# Antibody design review: a porin family protein from Aurantiacibacter xanthus

Target sequence: MATPASAGSVVAEANGARSEGVWGGEVGGGYQIGGYGFALRPMVGTLIYRGDDDRYRMETFSNGQSRCRDLTSGAFASDRKCDDTSFKLYGKLEASFTLPASIEIGAGGRYDGGKVRPYGLVSYPLAPALRVHGNVGEEYLALGVRASF

Starting antibody Fv, with the heavy (HC) and light (LC) chains each numbered sequentially: VH: EVQLQESGPSLVKPSQTLSLTCSVTGDFTEFDGWSWIRKFPGNKLEYMGYIYLLDFTLYHPSLKSRISITRDTSKNQHYLQLSSVTTEDTATYYCANLFLEYWGEGTLVTVSA VL: DIVLTQSPATLSVTPGDSVSLSCRASQSVGNHLHWYQQKSHESPRLLIKYASVLQSGIPSRFSGSGSGTDFTLSINSVETEDFGMYFCQQDDRAPLTFGGGTKLEIK

Computed backbone of the complex, before any changes:
């Protein structure tokens, strides 16, 4: 359902991030509610990262062939598992205040199924309708961009 | 501080592609972005779009099927192409920097049979 | 799309008068509202960024105020070089939009 035009703006983000010890890229979207100064921003998205190779490892045998091994079970696994791109959904709720010259400062919480991770945020205009933003918090760092529609 | 200058034909026939060039001089870098704006008869301004780092572009939705903004950094030029023009595209076209702080002189383009 | 409505459409004044020009946004744009002046046969000139930040080289008689949806450009003691068109512009969200303009003319 389309949000009413008077209620807020649609946002999209793309970040480089470290979350729960894993480096990856975030892509997400959400809504910004609020006008002068204060804003509230619920968002959902996904972290895209390389799979954990502690479990799956490509082995090369004496005949030169390679197979993916599940190190937990000792059995062979699909080769896809040794180079899989993994996804992890997240939700965020951000609250922020825009200062003169359009400097934004705020805080948020990020949830991806584990603990809610608090973070501080800053942002600044990078281009029209596009902001650069940085998030710093417990088990969460991000730097990227946010577009508004 | 930058200087911008538009160039291109002043008369274009309907259904043709309008092509304009913006030449940039002065203090700018590869991290700068460039915008196109047009002013219709009757003093209505329309923001058409911009090109930015990594050739990221943002276009006005009403123009998205017809507009292309590109650049050639070796010539310090950026370009506007607007396809399938009609008389409603008659306007003065301006180039500007990303945040619209510096504007070119503008060039009137008339679309007429 | 954010519609920016400027009023009045035309404002006739005598040099020395003080005036206020209005810009109303259909939705909040925070402080992402900018003001431009365009004189006859010239390109637009940026006057005010972020609702209230006067740009370098712009006379101090110009000022801006407002936030959210209602914005005002004020000119204290209009001078003869101030006559022309005034536009507001928002870049809070895409698509970027301009107001319809206010013509400031001599009475």
């Amino acid at each position: 359902m389309a949000t009413p035009a008077s209620a807020g703006s649609v946002v999209a983000e793309a970040n480089g991030a470290r979350s729960e010890g894993v480096w990856g890229g975030e892509v997400g979207g959400g809504y910004q509610i609020g006008g002068y100064g204060f804003a509230l921003r619920p968002m959902v998205g996904t972290l895209i990262y390389r799979g954990d190779d502690d479990r799956y490892r490509m082995e090369t045998f004496s005949n030169g062939q390679s197979r993916c091994r599940d190190l937990t079970s000792g059995a062979f696994a699909s080769d896809r598992k040794c180079d899989d791109t993994s996804f992890k959904l997240y939700g965020k709720l951000e609250a922020s205040f825009t200062l003169p010259a359009s400097i934004e400062i705020g805080a948020g919480g990020r949830y991806d199924g584990g603990k809610v991770r608090p973070y501080g945020l800053v942002s600044y205009p990078l281009a029209p309708a596009l902001r650069v933003h940085g998030n710093v918090g417990e088990e969460y760092l991000a730097l990227g961009v946010r577009a508004s529609f | 501080e930058v200087q911008l200058q538009e160039s291109g034909p002043s008369l274009v026939k309907p259904s043709q592609t309008l092509s304009l060039t913006c030449s940039v001089t002065g203090d700018f870098t590869e991290f700068d972005g460039w915008s196109w704006i047009r002013k219709f008869p009757g003093n209505k301004l329309e923001y058409m779009g911009y090109i930015y780092l990594l050739d990221f572009t943002l276009y006005h939705p009403s123009l998205k099927s017809r507009i292309s903004i590109t650049r050639d950094t070796s010539k310090n030029q950026h370009y506007l192409q607007l396809s399938s023009v009609t008389t409603e595209d008659t306007a003065t076209y301006y180039c500007a920097n990303l945040f619209l702080e510096y504007w070119g002189e503008g060039t009137l383009v008339t679309v007429s049979a | 799309d954010i519609v920016l409505t400027q009023s009045p459409a035309t404002l006739s004044v005598t040099p020395g008068d003080s005036v206020s020009l209005s810009c109303r946004a259909s939705q909040s744009v925070g402080n992402h509202l900018h003001w431009y002046q365009q004189k006859s046969h010239e390109s637009p000139r940026l006057l005010i960024k972020y609702a209230s930040v006067l740009q370098s080289g712009i006379p101090s008689r110009f000022s801006g105020s407002g936030s959210g949806t209602d914005f005002t450009l004020s000119i204290n003691s209009v001078e003869t070089e101030d006559f022309g068109m005034y536009f507001c512009q928002q870049d809070d969200r895409a698509p970027l939009t301009f107001g319809g303009g206010t013509k400031l003319e001599i009475k």

All structures and outcomes here are computational predictions of the interface, untested by experiment.

## The Pro128 patch and its surroundings

The first candidate, HC Leu98→Ile/LC Arg93→Leu/LC Leu96→Gln, ranks far worse than the starting baseline. It yields no reliable binding mode, so only the old contacts are known. Both original leucines rest against target Pro128, while LC Arg93 hydrogen-bonds to the backbone of target Gly8 and lies against Ser9, Ser148 and Phe149. A polar glutamine beside the proline and the loss of arginine's donor group are both plausible costs.

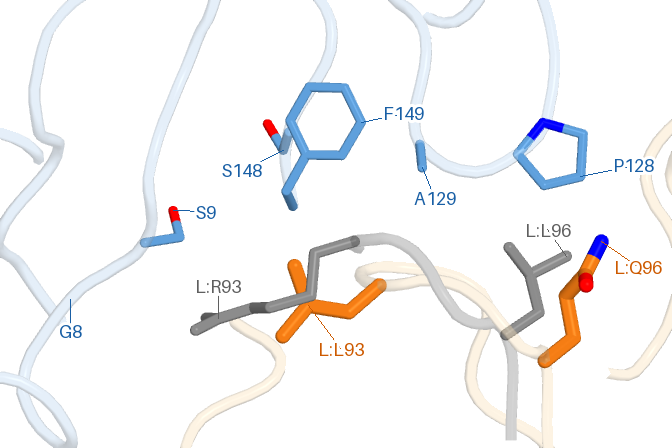
LC Arg93→Leu and LC Leu96→Gln near target Gly8, Pro128 and Phe149, with old side chains gray, new ones orange and target residues blue. Throughout, dashed lines are the polar contacts of just the one model drawn; the text follows the consensus of the predictions, so the two can differ.

HC Tyr52→Phe/LC Ser28→Ala is predicted to be beneficial. In CDR-H2, the ring keeps target Leu126 and Ala127 and now reaches Leu130. In CDR-L1, alanine settles against target Gly35 and Tyr36, where serine only skimmed the surface, and LC Gly30 and LC Gly68 gain backbone hydrogen bonds with Gly35. Each swap removes a hydroxyl beside a largely nonpolar surface, which may explain the gain. Both enter the baseline.

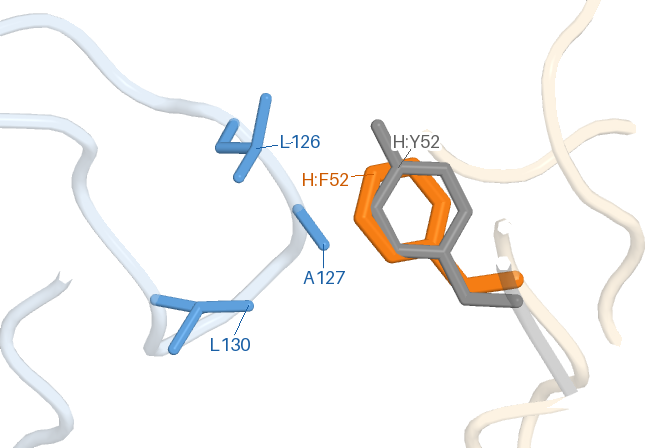
HC Tyr52→Phe beside target Leu126, Ala127 and Leu130.

HC Tyr50→Val/HC Phe99→Leu/LC Gly30→Ala is computed to be strongly unfavorable, and the complex cannot be modelled with confidence. In the baseline, HC Tyr50 covers target Ala127 and Pro128 and hydrogen-bonds to the proline's backbone, while HC Phe99 spans target Pro125 through Pro128. Two rings leave this patch at once, and LC Gly30, the backbone partner of target Gly35, gains a methyl group. The effects cannot be separated.

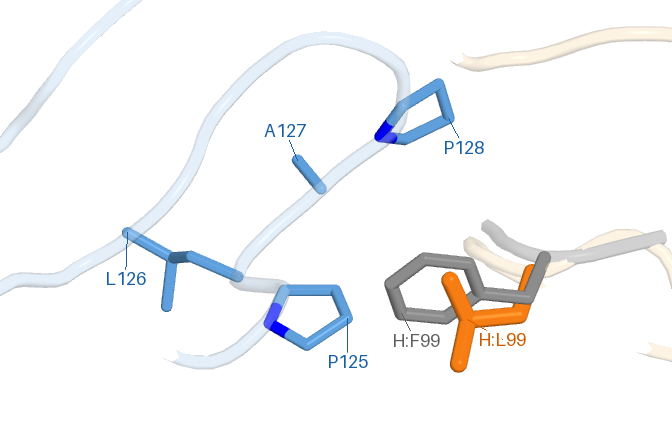
HC Phe99→Leu beside target Pro125, Leu126, Ala127 and Pro128.

## CDR-L3 and the neighboring loops

HC Phe99→Asn/LC Asp92→Tyr/LC Leu96→Ile ranks better and becomes the baseline. LC Tyr92 reaches a hydrogen bond with target Gln32, whereas the short aspartate only brushed Ala129 and Ser148. LC Ile96 preserves the nonpolar contact with target Pro128, and LC Arg93 trades its contact with target Ser9 for a bond to the Phe149 backbone. HC Asn99 makes no lasting contact, so the phenylalanine is dispensable in this combination, although the contacts offer no reason why removing it would help.

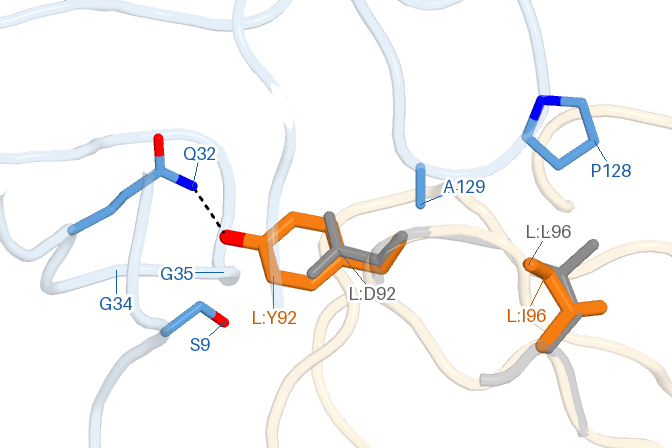
LC Asp92→Tyr and LC Leu96→Ile near target Gln32, Pro128 and Ala129.

LC Ala28→Ser/LC Tyr92→Met/LC Arg93→Leu is predicted to be harmful. Serine retains only a faint contact with target Tyr36, and the backbone bond between LC Gly30 and target Gly35 disappears. Methionine lies against Gly35 but gives up the Gln32 bond. Leucine covers target Ser9, Ser148 and Phe149 without arginine's bond to the Phe149 backbone. Nonpolar contact appears to be a poor substitute for these polar links.

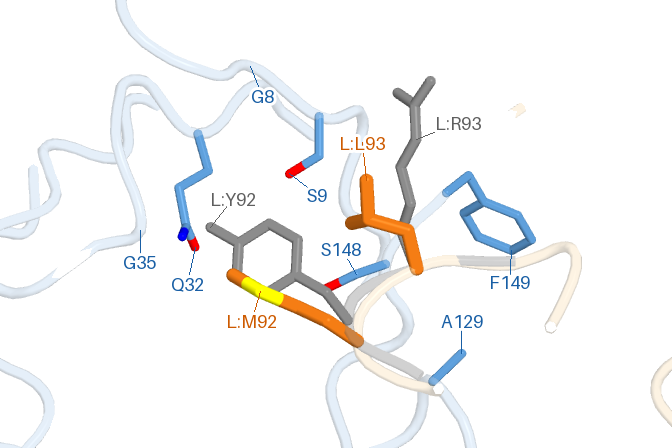
LC Tyr92→Met and LC Arg93→Leu near target Gln32, Gly35, Ser148 and Phe149.

## CDR-L1 and the Leu126–Leu130 surface

HC Phe52→Gln/LC Asn31→Leu/LC His32→Leu ranks much worse. Glutamine only grazes target Ala127 and Leu130, which the ring covered along with Leu126. LC Leu31 makes firmer contact with target Thr98 and Pro100 than asparagine did, but LC Leu32, though it touches target Ser102 and Pro125, cannot reproduce histidine's hydrogen bonds to Ser102 and Arg131. The bonds from HC Tyr50 to target Pro128 and from LC Gly30 to target Gly35 also go. The likely problem is mismatched chemistry, with a polar group facing a hydrophobic patch and a hydrophobic one facing polar partners.

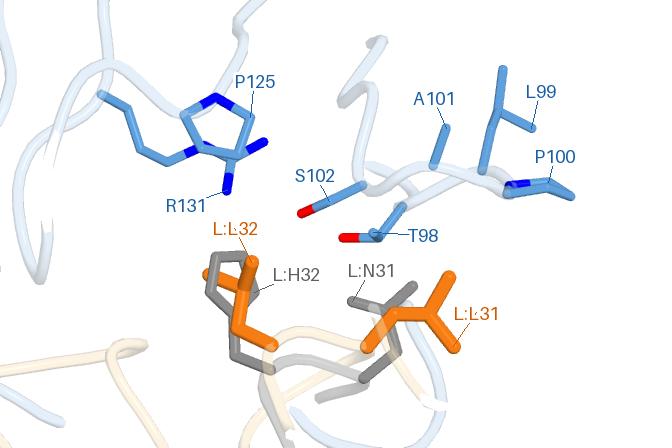
LC Asn31→Leu and LC His32→Leu near target Thr98, Pro100, Ser102 and Arg131.

HC Phe52→Ser/LC Tyr92→Gly is predicted to be severely deleterious, leaving the antibody's placement uncertain. Serine is probably too small and polar to cover target Leu126, Ala127 and Leu130, and glycine has no side chain to offer Gln32.

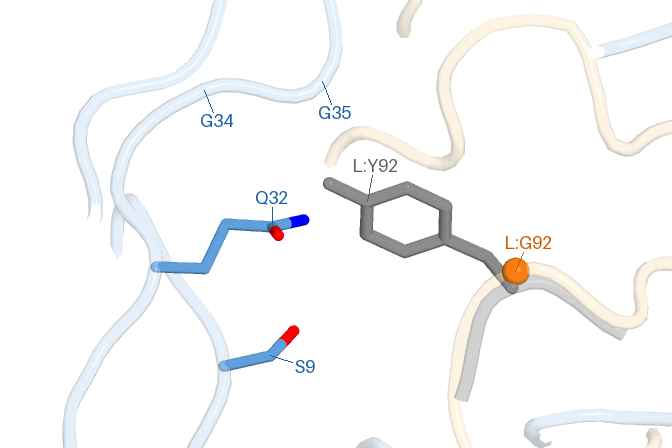
LC Tyr92→Gly, laid onto the baseline pose, near target Ser9, Gln32, Gly34 and Gly35.

With HC Phe52→Leu/LC Ala28→Ser/LC Tyr92→Gly, the design again ranks far worse. Leucine holds target Ala127 but loses Leu126 and Leu130, suggesting that hydrophobicity without the ring's breadth is insufficient. LC Ser28 has no steady partner, LC Gly92 loses target Gln32, and the backbone bond from LC Gly30 to target Gly35 breaks. New contacts from LC Ser67 to target Tyr36 and from LC Arg93 to target Ser9 do not compensate.

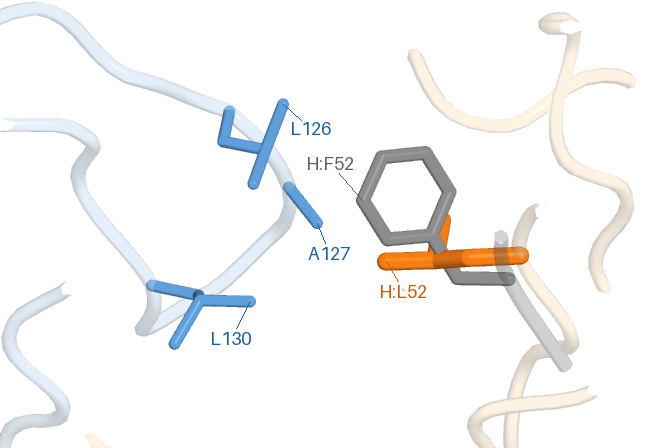
HC Phe52→Leu beside target Leu126, Ala127 and Leu130.

## CDR-H2 and the partners of Pro128

HC Tyr50→His/LC Asp91→Glu is computed to be highly unfavorable, with no dependable model of the complex. Both swaps look conservative, but both original residues touch target Pro128, and LC Asp91 also pairs its backbone with that of target Ala129. Histidine may be too short to keep tyrosine's hydrogen bond, and glutamate's extra length may disturb the fit.

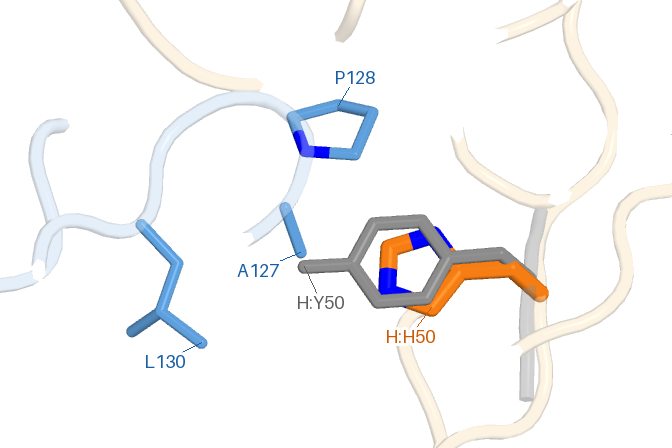
HC Tyr50→His, laid onto the baseline pose, beside target Ala127, Pro128 and Leu130.

HC Tyr50→Arg/LC Tyr92→Phe/LC Arg93→Ser also ranks far worse and finds no convincing placement. Arginine puts a flexible, charged chain where a ring met target Pro128. Phenylalanine lacks the hydroxyl that presumably bonds to target Gln32, and serine has little of arginine's reach along Ser148 and Phe149.

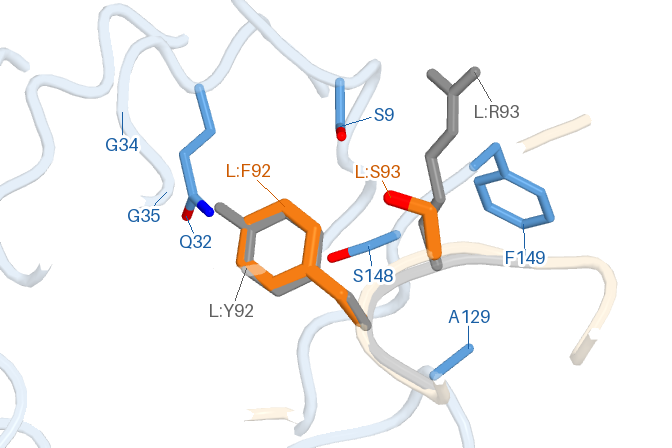
LC Tyr92→Phe and LC Arg93→Ser, laid onto the baseline pose, near target Gln32, Ser148 and Phe149.

The prediction for HC Tyr50→Gly/HC Phe52→Leu/LC Arg93→Ser is strongly deleterious, and the binding mode is again unresolved. This candidate strips both CDR-H2 rings from the stretch between target Leu126 and Leu130 while shortening the side chain at the target's C-terminus. Too little contact may remain at either site to orient the antibody.

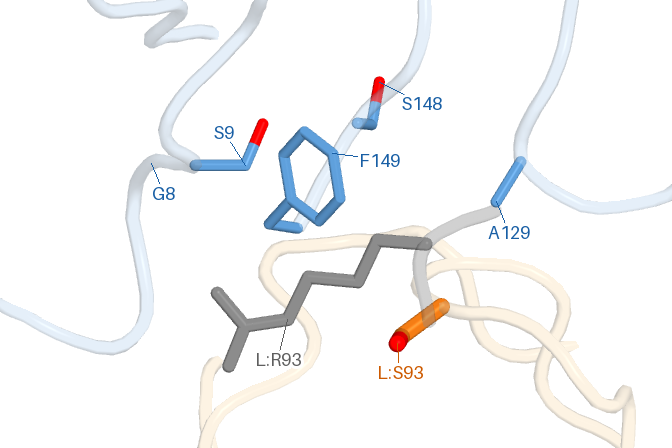
LC Arg93→Ser near target Gly8, Ser9, Ser148 and Phe149.

HC Tyr50→Pro/HC Leu58→Phe/HC Leu98→Tyr is predicted to be very harmful and gives no trustworthy structure. All three original residues border target Pro128, HC Leu58 only loosely. Proline removes tyrosine's hydrogen bond and constrains the backbone, while the two new rings may crowd the patch. Every replacement of HC Tyr50 so far accompanies an unresolved complex, although none is tested alone.

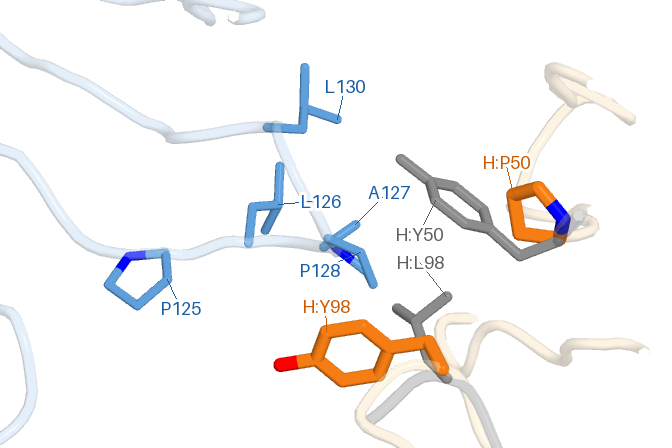
HC Tyr50→Pro and HC Leu98→Tyr, laid onto the baseline pose, near target Ala127, Pro128 and Leu130.

## The light chain at Gly35, Ser102 and the target's termini

HC Leu98→Val/LC Gly30→Asp/LC Asn31→Asp is computed to be favorable, and all three swaps join the baseline. LC Asp30 keeps the backbone bond with target Gly35, lies against Gly35 and Thr98, and adds hydrogen bonds to Thr98 and the Gly37 backbone. LC Asp31 replaces asparagine's glancing contacts with bonds to the side chain and backbone of target Ser102. Carboxylates are good acceptors for hydroxyls and backbone NH groups, so the aspartates are the likeliest source of the gain. HC Val98 keeps target Pro128 but releases Ala127, and LC Val53 picks up target Ala101.

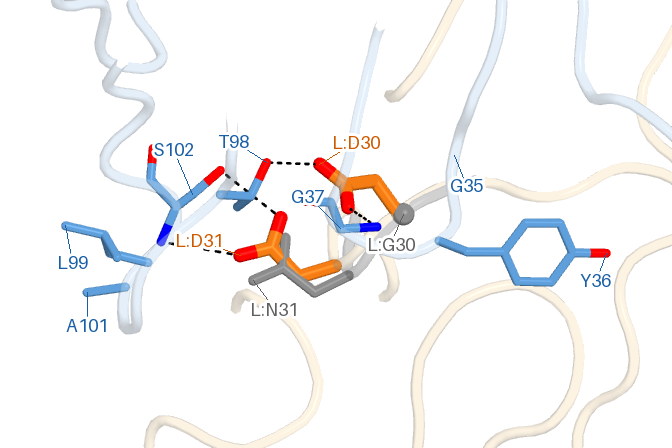
LC Gly30→Asp and LC Asn31→Asp near target Gly35, Gly37, Thr98 and Ser102.

LC Val29→Lys/LC Tyr50→Glu/LC Arg93→Lys ranks much worse, and no clear binding mode emerges. Glutamate replaces the CDR-L2 ring that covers target Ala101, Ser102 and Pro125. LC Val29 has little target contact, so a lysine there may instead upset the shape of CDR-L1. LC Lys93 keeps the positive charge but lacks the guanidinium of arginine, which in this baseline bonds to the backbone of target Gly8.

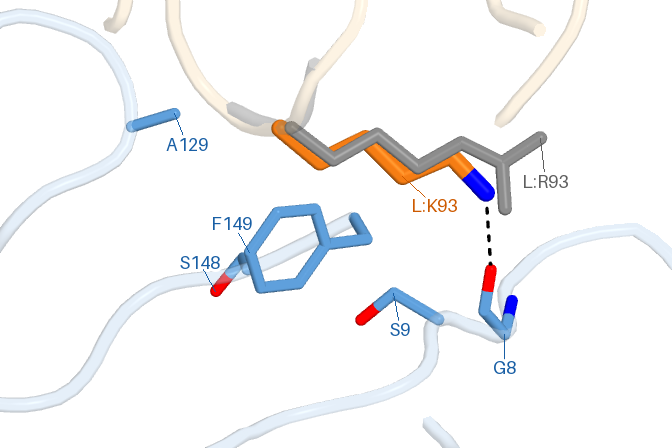
LC Arg93→Lys near target Gly8, Ser9, Ser148 and Phe149.

LC Asp30→Gly/LC Asp31→Ser/LC Tyr92→Met is predicted to be deleterious. Glycine keeps the backbone bond with target Gly35 but loses those to Gly37 and Thr98. Serine forfeits the bonds to target Ser102, and methionine the bond to Gln32. Contacts with target Ala101, Pro125 and Tyr36 fade as well. This supports a role for the aspartates, though the simultaneous loss of tyrosine blurs it.

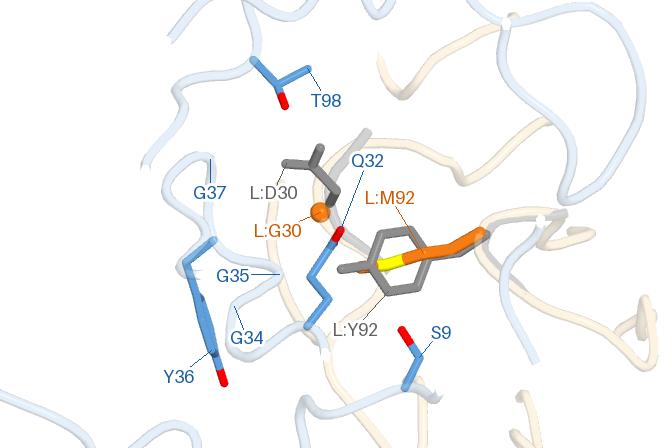
LC Asp30→Gly and LC Tyr92→Met near target Gln32, Gly35, Gly37 and Thr98.

For LC Asp31→Ser/LC Arg93→Trp/LC Ala94→Val, the computed result is sharply unfavorable. Serine again loses target Ser102. Tryptophan lies over target Ala7, Gly8 and Ser9, giving up the Gly8 backbone bond and the contacts with Ser148 and Phe149. Valine loses alanine's backbone pairing with target Ser148, and LC Asp30 releases target Gly37. LC Tyr92 gains contacts at target Gly34 and Gly35, but the bulkier CDR-L3 seems to have slipped off the target's last strand.

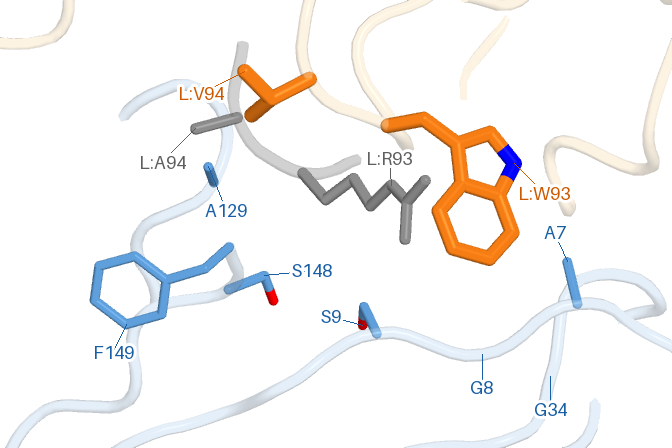
LC Arg93→Trp and LC Ala94→Val near target Ala7, Gly8, Ser9, Ser148 and Phe149.

Repeated on the aspartate-bearing baseline, HC Phe52→Leu/LC Ala28→Ser/LC Tyr92→Gly ranks worse, by a smaller margin than before. Leucine again keeps only target Ala127, serine skims Gly35 and Tyr36, and glycine loses Gln32. LC Asp30, though unchanged, loses its bonds to target Gly35 and Gly37, suggesting that its position depends on support from nearby residues.

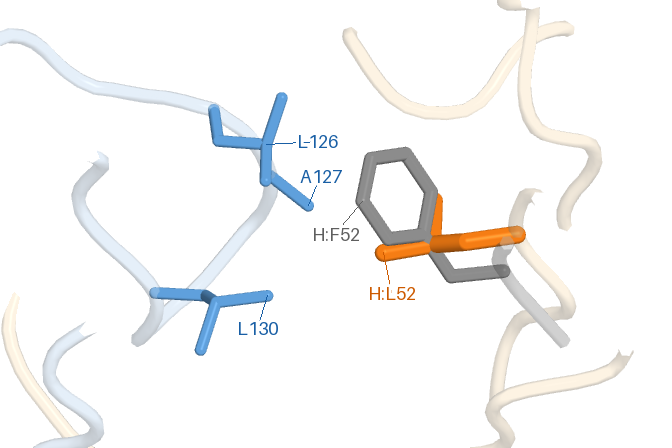
HC Phe52→Leu next to target Leu126, Ala127 and Leu130.

## The resulting interface

The best design is the baseline established by HC Leu98→Val/LC Gly30→Asp/LC Asn31→Asp. It also carries HC Phe52, HC Asn99, LC Ala28, LC Tyr92 and LC Ile96. It ranks far better than the start, and its interface is predicted with confidence.

Its sequence: VH: EVQLQESGPSLVKPSQTLSLTCSVTGDFTEFDGWSWIRKFPGNKLEYMGYIFLLDFTLYHPSLKSRISITRDTSKNQHYLQLSSVTTEDTATYYCANVNLEYWGEGTLVTVSA VL: DIVLTQSPATLSVTPGDSVSLSCRASQAVDDHLHWYQQKSHESPRLLIKYASVLQSGIPSRFSGSGSGTDFTLSINSVETEDFGMYFCQQDYRAPITFGGGTKLEIK

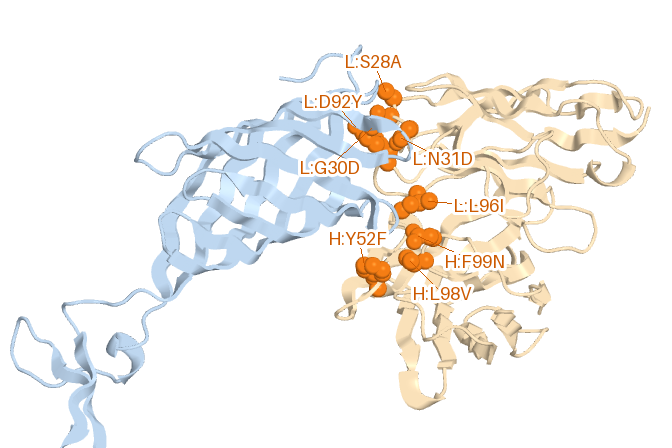
The final complex, with the target pale blue, the antibody pale orange and side chains that differ from the start as orange spheres.

Because every candidate combines swaps, the preferences at individual positions are inferences. On the target's hydrophobic stretch from Leu126 to Leu130, the predictions favor two aromatic rings: HC Tyr50, which also bonds to the Pro128 backbone, and HC Phe52. Modest aliphatic side chains, HC Val98 and LC Ile96, complete the surroundings of Pro128, and HC position 99 needs no ring.

Along target Gly35–Gly37 and Thr98–Ser102, they favor a small nonpolar LC Ala28, short acceptors in LC Asp30 and LC Asp31, and LC His32 for Ser102 and Arg131. LC Tyr50 covers the adjoining target Ala101 and Pro125. In CDR-L3, they favor LC Tyr92 reaching target Gln32 and LC Arg93 bridging the target's termini, with LC Asp91 and LC Ala94 pairing backbones with target Ala129 and Ser148.

The predictions argue against replacing the CDR-H2 rings with smaller or nonaromatic groups, exchanging the light chain's hydrogen-bonding side chains for hydrophobic or very short ones, and adding bulk where CDR-L3 meets the target's last strand.